The starting design was an antibody Fv modelled against a largely helical patch of the alkaline shock protein-related protein from Deinococcus, with the heavy chain supplying most of the interface.

Target sequence: MATPEVDISKSVLLDIAATTLEGIEGTEIAAAPLKMGEVIRNQPGSRRPRALRVTREGQDVTVDLGLNVDYGRNLLAVSQQAQRAVRENIELMTGLKVRAVNVAVQGVCLPRGQAS

Starting design: VH: QITLKESGPTLVKPTQTLTLTCTFSGFSTKFGLVAISWIRQPPGKALEWLALIFKENLKHNNPSLKSRLTVTKDTSKNQVVLTMTNMDPVDTATYYCARSKFRPYFDYWGQGTLVTVSS VL: DIQMTQSPSSLSTSVGDRVTITCRASQGISTKLAWYQQKPGKAPKLLIYEASRLASGVASRFSGSGSGTDFTFTISSLQPEDVATYFCQQYRSFPLTFGQGTKLEIK

Numbering runs sequentially along each chain, and binder residues are labelled heavy or light. Every structure here was computed, and each effect reflects how a predicted interface was rated, not a measurement.

Target Met93 lay at the centre. Heavy Leu33, Phe54, Leu58 and Phe102 and light Phe94 surrounded it, while heavy His60 hydrogen-bonded to its backbone. Salt bridges joined heavy Lys55 to target Asp15 and light Lys32 to target Glu88. This design was the first incumbent.

## Variant 1: light 32 and 94

Light Lys32 to Arg changed the partner of target Glu88, and light Phe94 to Leu removed a ring lying against target Leu92 and Met93. The pair was predicted to diminish binding and was dropped. No reliable pose emerged, so neither substitution could be singled out, conservative though both looked.

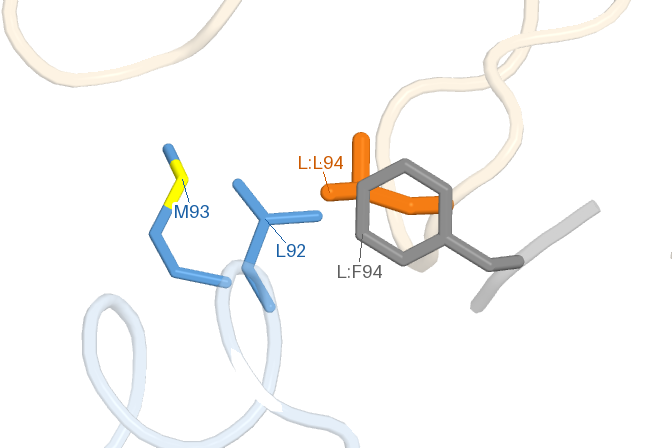
Light Phe94 to Leu is shown with the old side chain gray, the new one orange, and target Leu92 and Met93 blue. Only one of the repeated predictions is pictured each time, with dashes for its possible hydrogen bonds; a bond that most other predictions lack is treated as absent in the text.

## Variant 2: heavy 102 and light 94

Heavy Phe102 to Leu altered a CDR-H3 contact with target Asn89 and Met93, while light Phe94 to Tyr added a hydroxyl near target Leu92. Predicted binding was essentially unchanged, and the incumbent stayed. The leucine kept those partners and reached target Thr19 and Thr20, and the tyrosine hydrogen-bonded to the backbone of target Leu92. A new hydrogen bond may do little more than repay the cost of displacing water.

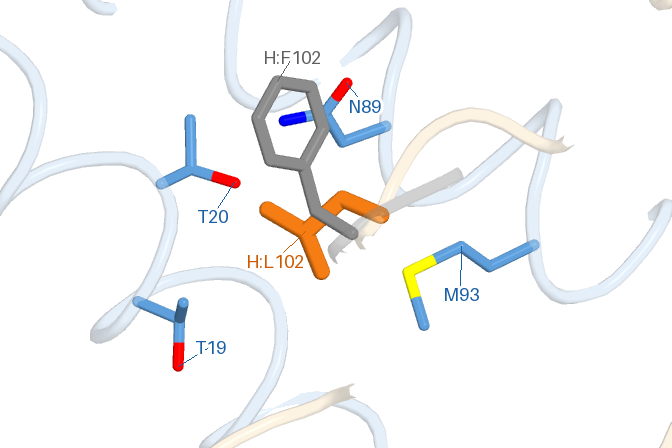
Heavy Phe102 to Leu appears with target Thr19, Thr20, Asn89 and Met93.

## Variant 3: heavy 102 and light 93

Heavy Phe102 to Tyr modified the same ring over target Asn89 and Met93, and light Ser93 to Thr changed a residue that grazed target Leu92. The variant was predicted to bind about as tightly as the incumbent and was not kept. The tyrosine rested on target Thr19, the threonine remained peripheral, and heavy Leu58 left target Val12. Packing seemed to have been rearranged without benefit.

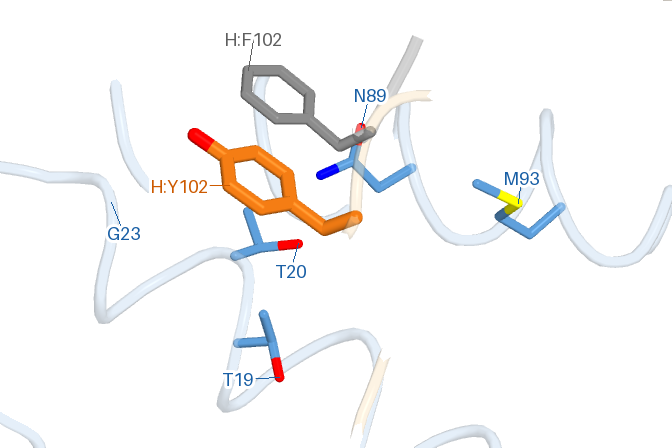
Heavy Phe102 to Tyr is drawn beside target Thr19, Thr20, Gly23, Asn89 and Met93.

## Variant 4: heavy 54 and 58

In CDR-H2, heavy Phe54 to Tyr accompanied heavy Leu58 to Phe. Both original residues touched target Met93, and the leucine also met target Val12. The predicted stability of the complex hardly moved, so the start remained the incumbent. The tyrosine held its place, while the new phenylalanine spread further onto target Ile8, Ile16 and Thr94. There was apparently room for a ring, but little reward for filling it.

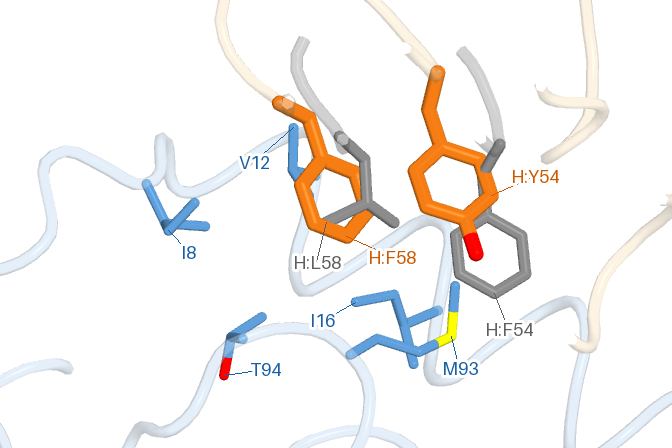
Heavy Leu58 to Phe and Phe54 to Tyr are shown with target Ile8, Val12, Ile16, Met93 and Thr94.

## Variant 5: heavy 54 and 104

Heavy Phe54 to Thr shrank a side chain on target Met93, and heavy Pro104 to Trp enlarged one on target Leu92. Together they were predicted to destabilize the complex severely and were discarded. The binder could not be placed with confidence. Losing the ring, or replacing a loop-constraining proline with a bulky indole, could each have contributed.

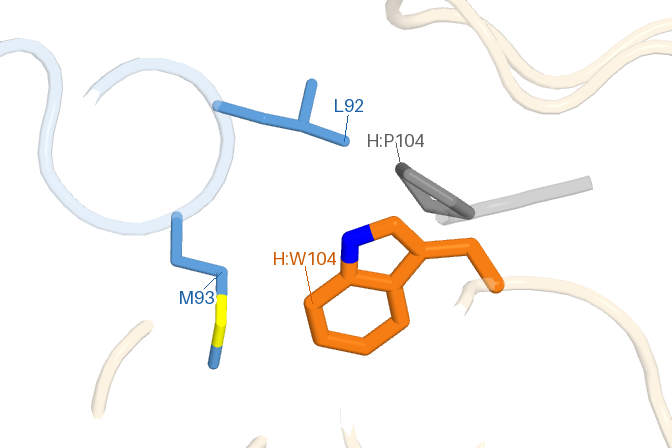
Heavy Pro104 to Trp appears beside target Leu92 and Met93.

## Variant 6: heavy 54 and 57

Heavy Phe54 to Tyr, at target Met93, was now paired with heavy Asn57 to Asp. The asparagine had only skimmed target Val6 through Ser9 and Val12. This combination was predicted to boost binding and became the incumbent.

The aspartate settled against target Ile8 and hydrogen-bonded to both the backbone and side chain of target Ser9, while the tyrosine stayed on target Met93. A carboxylate is a good acceptor for a backbone amide and a hydroxyl, which offers a plausible explanation, although it was never tested alone.

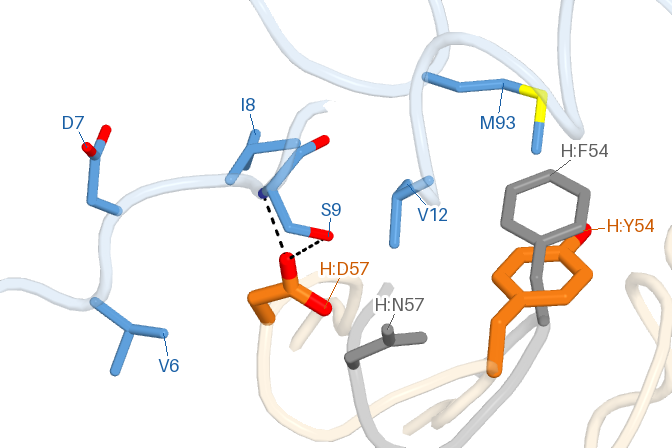
Heavy Asn57 to Asp and Phe54 to Tyr are drawn with target Val6 through Ser9, Val12 and Met93.

## Variant 7: heavy 57 and 60

Heavy Asp57 to Glu lengthened the partner of target Ser9, and heavy His60 to Ile replaced the residue bonded to the backbone of target Met93. Much weaker binding was predicted, and the incumbent stood. Both new side chains made only glancing contact, and the hydrogen bonds were gone. Glutamate probably misplaced the carboxylate, and an isoleucine side chain cannot hydrogen-bond, but their shares of the loss were not separated.

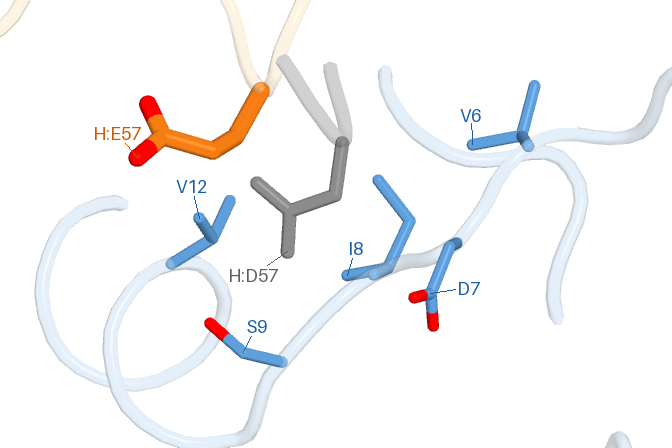
Heavy Asp57 to Glu is shown beside target Val6 through Ser9 and Val12.

## Variant 8: heavy 54 and 55

Heavy Tyr54 to His changed the ring on target Met93, and heavy Lys55 to Met neutralized a residue that in this incumbent lay against target Val12. The substitutions were predicted to diminish binding sharply and were rejected. With no trustworthy pose, contacts could not explain why. A smaller, more polar ring and the loss of positive charge near target Asp15 were both possible causes.

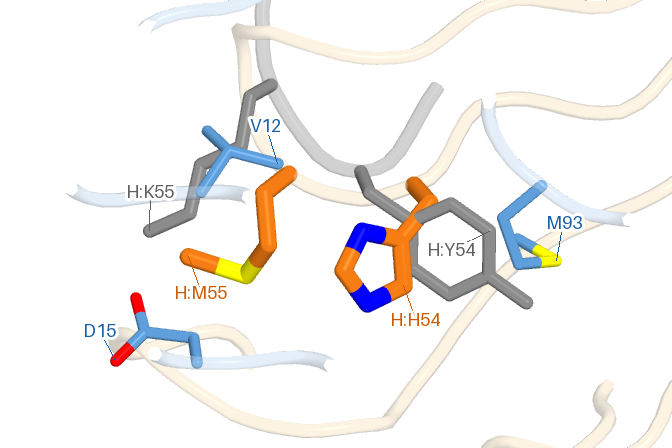
Heavy Lys55 to Met and Tyr54 to His appear with target Val12, Asp15 and Met93.

## Variant 9: heavy 56 and 102

Heavy Glu56 to Trp replaced an acid that merely brushed target Val6. Heavy Phe102 to Ala removed a ring then covering target Ile16, Thr19, Asn89 and Met93. The variant was predicted to bind more tightly and took over as incumbent.

The pose shifted. The tryptophan lay across target Val12, Asp15, Ile16 and Met93 and hydrogen-bonded to that aspartate. Heavy Arg103 gained a salt bridge to target Glu88, whereas heavy Asp57 lost its bonds to target Ser9 and the alanine scarcely reached the target. An indole suits a hydrophobic patch edged by a carboxylate, so its gains may have outweighed the missing phenyl ring.

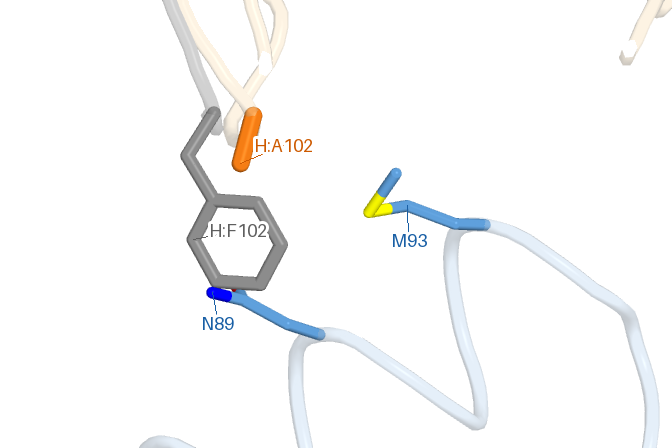
Heavy Phe102 to Ala is shown with target Asn89 and Met93, the old binder laid onto the new pose.

## Variant 10: heavy 54 and 102

Heavy Tyr54 to Asn took a ring off target Met93, and heavy Ala102 to Leu extended a residue only loosely touching target Asn89, Leu92 and Met93. No appreciable change in binding was predicted, and neither was retained. In another shifted pose, the leucine engaged target Ile16, Thr19, Thr20 and Asn89, but heavy positions 33, 54 and 56 all loosened from target Met93. Gains and losses may have cancelled.

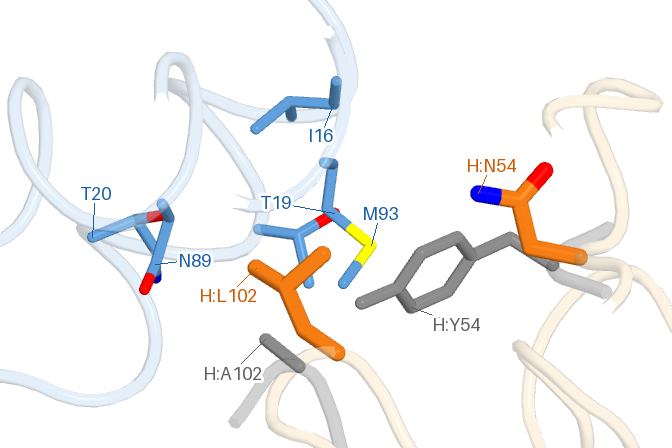
Heavy Ala102 to Leu and Tyr54 to Asn are drawn with target Ile16, Thr19, Thr20, Asn89 and Met93.

## Variant 11: heavy 33 and 61

Heavy Leu33 to Ile reshaped a CDR-H1 contact with target Ile16, Thr19 and Met93, and heavy Asn61 to Trp enlarged a residue just touching target Glu5. The complex was predicted to be about as stable as before, leaving the incumbent in place. Isoleucine kept the same partners and tryptophan found no lasting one, which probably accounted for the indifference.

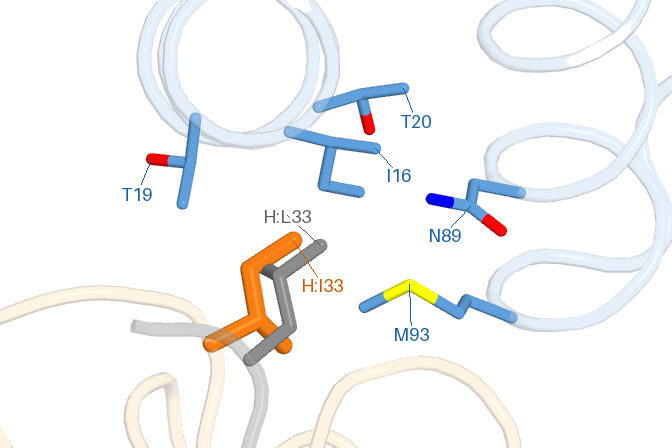
Heavy Leu33 to Ile appears with target Ile16, Thr19, Thr20, Asn89 and Met93.

## Variant 12: heavy 33 and 102

Heavy Leu33 to Ala trimmed the side chain on target Ile16, Thr19 and Met93. Heavy Ala102 to Phe restored a ring where alanine had hardly reached target Asn89, Leu92 and Met93. The exchange was predicted to stabilize the complex and was carried forward.

The phenylalanine took over the very residues the leucine had covered, while heavy Ala33 only grazed target Thr19. The two positions seemed to share one patch, which may be better served by a large and a small side chain in this arrangement.

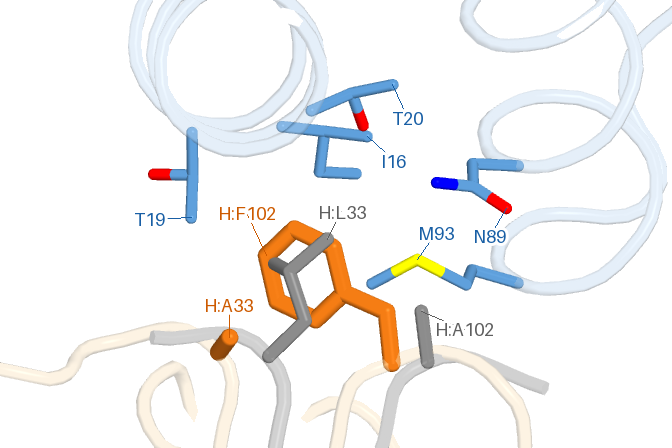
Heavy Ala102 to Phe and Leu33 to Ala are shown with target Ile16, Thr19, Thr20, Asn89 and Met93.

## Variant 13: heavy 59 and 102

Heavy Lys59 to Asn removed a charge in faint contact with target Pro4 and Glu5, and heavy Phe102 to Val shortened the residue on target Ile16, Thr19 and Met93. This variant was predicted to bind far more weakly and was set aside. The asparagine had no persistent contact, and the valine met target Thr19, Asn89 and Met93 but missed Ile16. With heavy 33 already small, valine may have left the patch underfilled, though the lost charge could also have mattered.

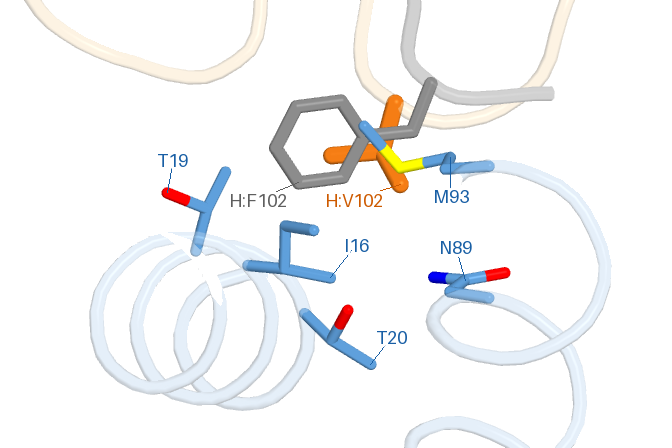
Heavy Phe102 to Val is drawn beside target Ile16, Thr19, Thr20, Asn89 and Met93.

## Variant 14: heavy 56 and light 53

Heavy Trp56 to Val replaced the indole on target Val12, Asp15, Ile16 and Met93, and light Arg53 to Lys changed a residue with no consistent target contact. Binding was predicted to diminish greatly, so the incumbent held. Valine lost the hydrogen bond and most of the packing, while the lysine remained unengaged, making the missing indole the likelier cause.

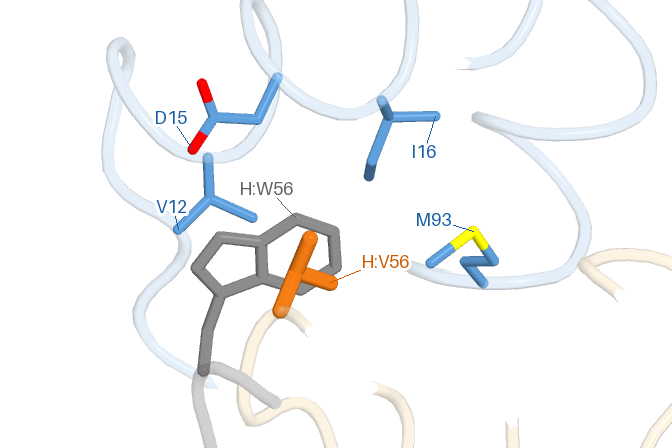
Heavy Trp56 to Val appears with target Val12, Asp15, Ile16 and Met93.

## The resulting design

Variant 12 ranked best overall and was predicted to bind far more tightly than the start. It carried heavy Leu33 to Ala, Phe54 to Tyr, Glu56 to Trp and Asn57 to Asp, with heavy Phe102 restored and the light chain unchanged.

Final design: VH: QITLKESGPTLVKPTQTLTLTCTFSGFSTKFGAVAISWIRQPPGKALEWLALIYKWDLKHNNPSLKSRLTVTKDTSKNQVVLTMTNMDPVDTATYYCARSKFRPYFDYWGQGTLVTVSS VL: DIQMTQSPSSLSTSVGDRVTITCRASQGISTKLAWYQQKPGKAPKLLIYEASRLASGVASRFSGSGSGTDFTFTISSLQPEDVATYFCQQYRSFPLTFGQGTKLEIK

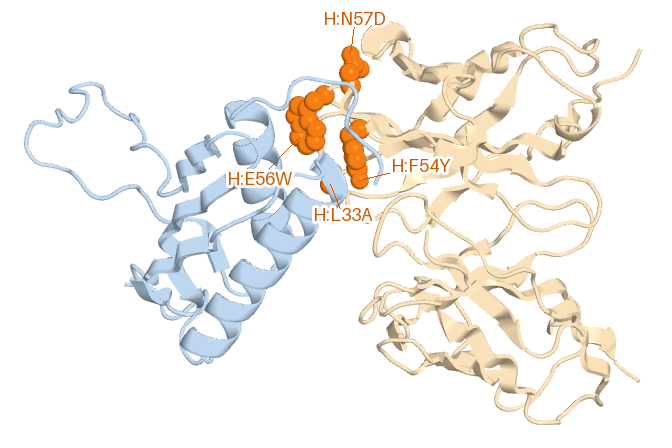
The whole final complex is shown with the target pale blue, the binder pale orange, and side chains that differ from the start as orange spheres.

The predictions favored aromatic cover over target Val12, Ile16, Thr19 and Met93: tryptophan at heavy 56, also bonded to target Asp15, and phenylalanine at heavy 102 paired with a small heavy 33. Heavy Tyr54, Leu58 and Pro104 and light Phe94 completed the packing around target Leu92 and Met93, although the ring at heavy 54 was dispensable in one pairing.

Around that core, the favored design matched target acids with positive charges, heavy Lys55 for Asp15 and heavy Arg103 and light Lys32 for Glu88. Heavy His60 bonded to the backbone of target Met93, and heavy Asn61 to target Glu5. Heavy Asp57 was retained, but its bonds to target Ser9 did not survive the change of pose.

With the caution that substitutions always came in pairs, the predictions argued against shrinking heavy 56, leaving both heavy 33 and 102 small, putting bulk at heavy 104, or making heavy 55 or 60 nonpolar. Extra contacts alone did not reliably improve predicted binding.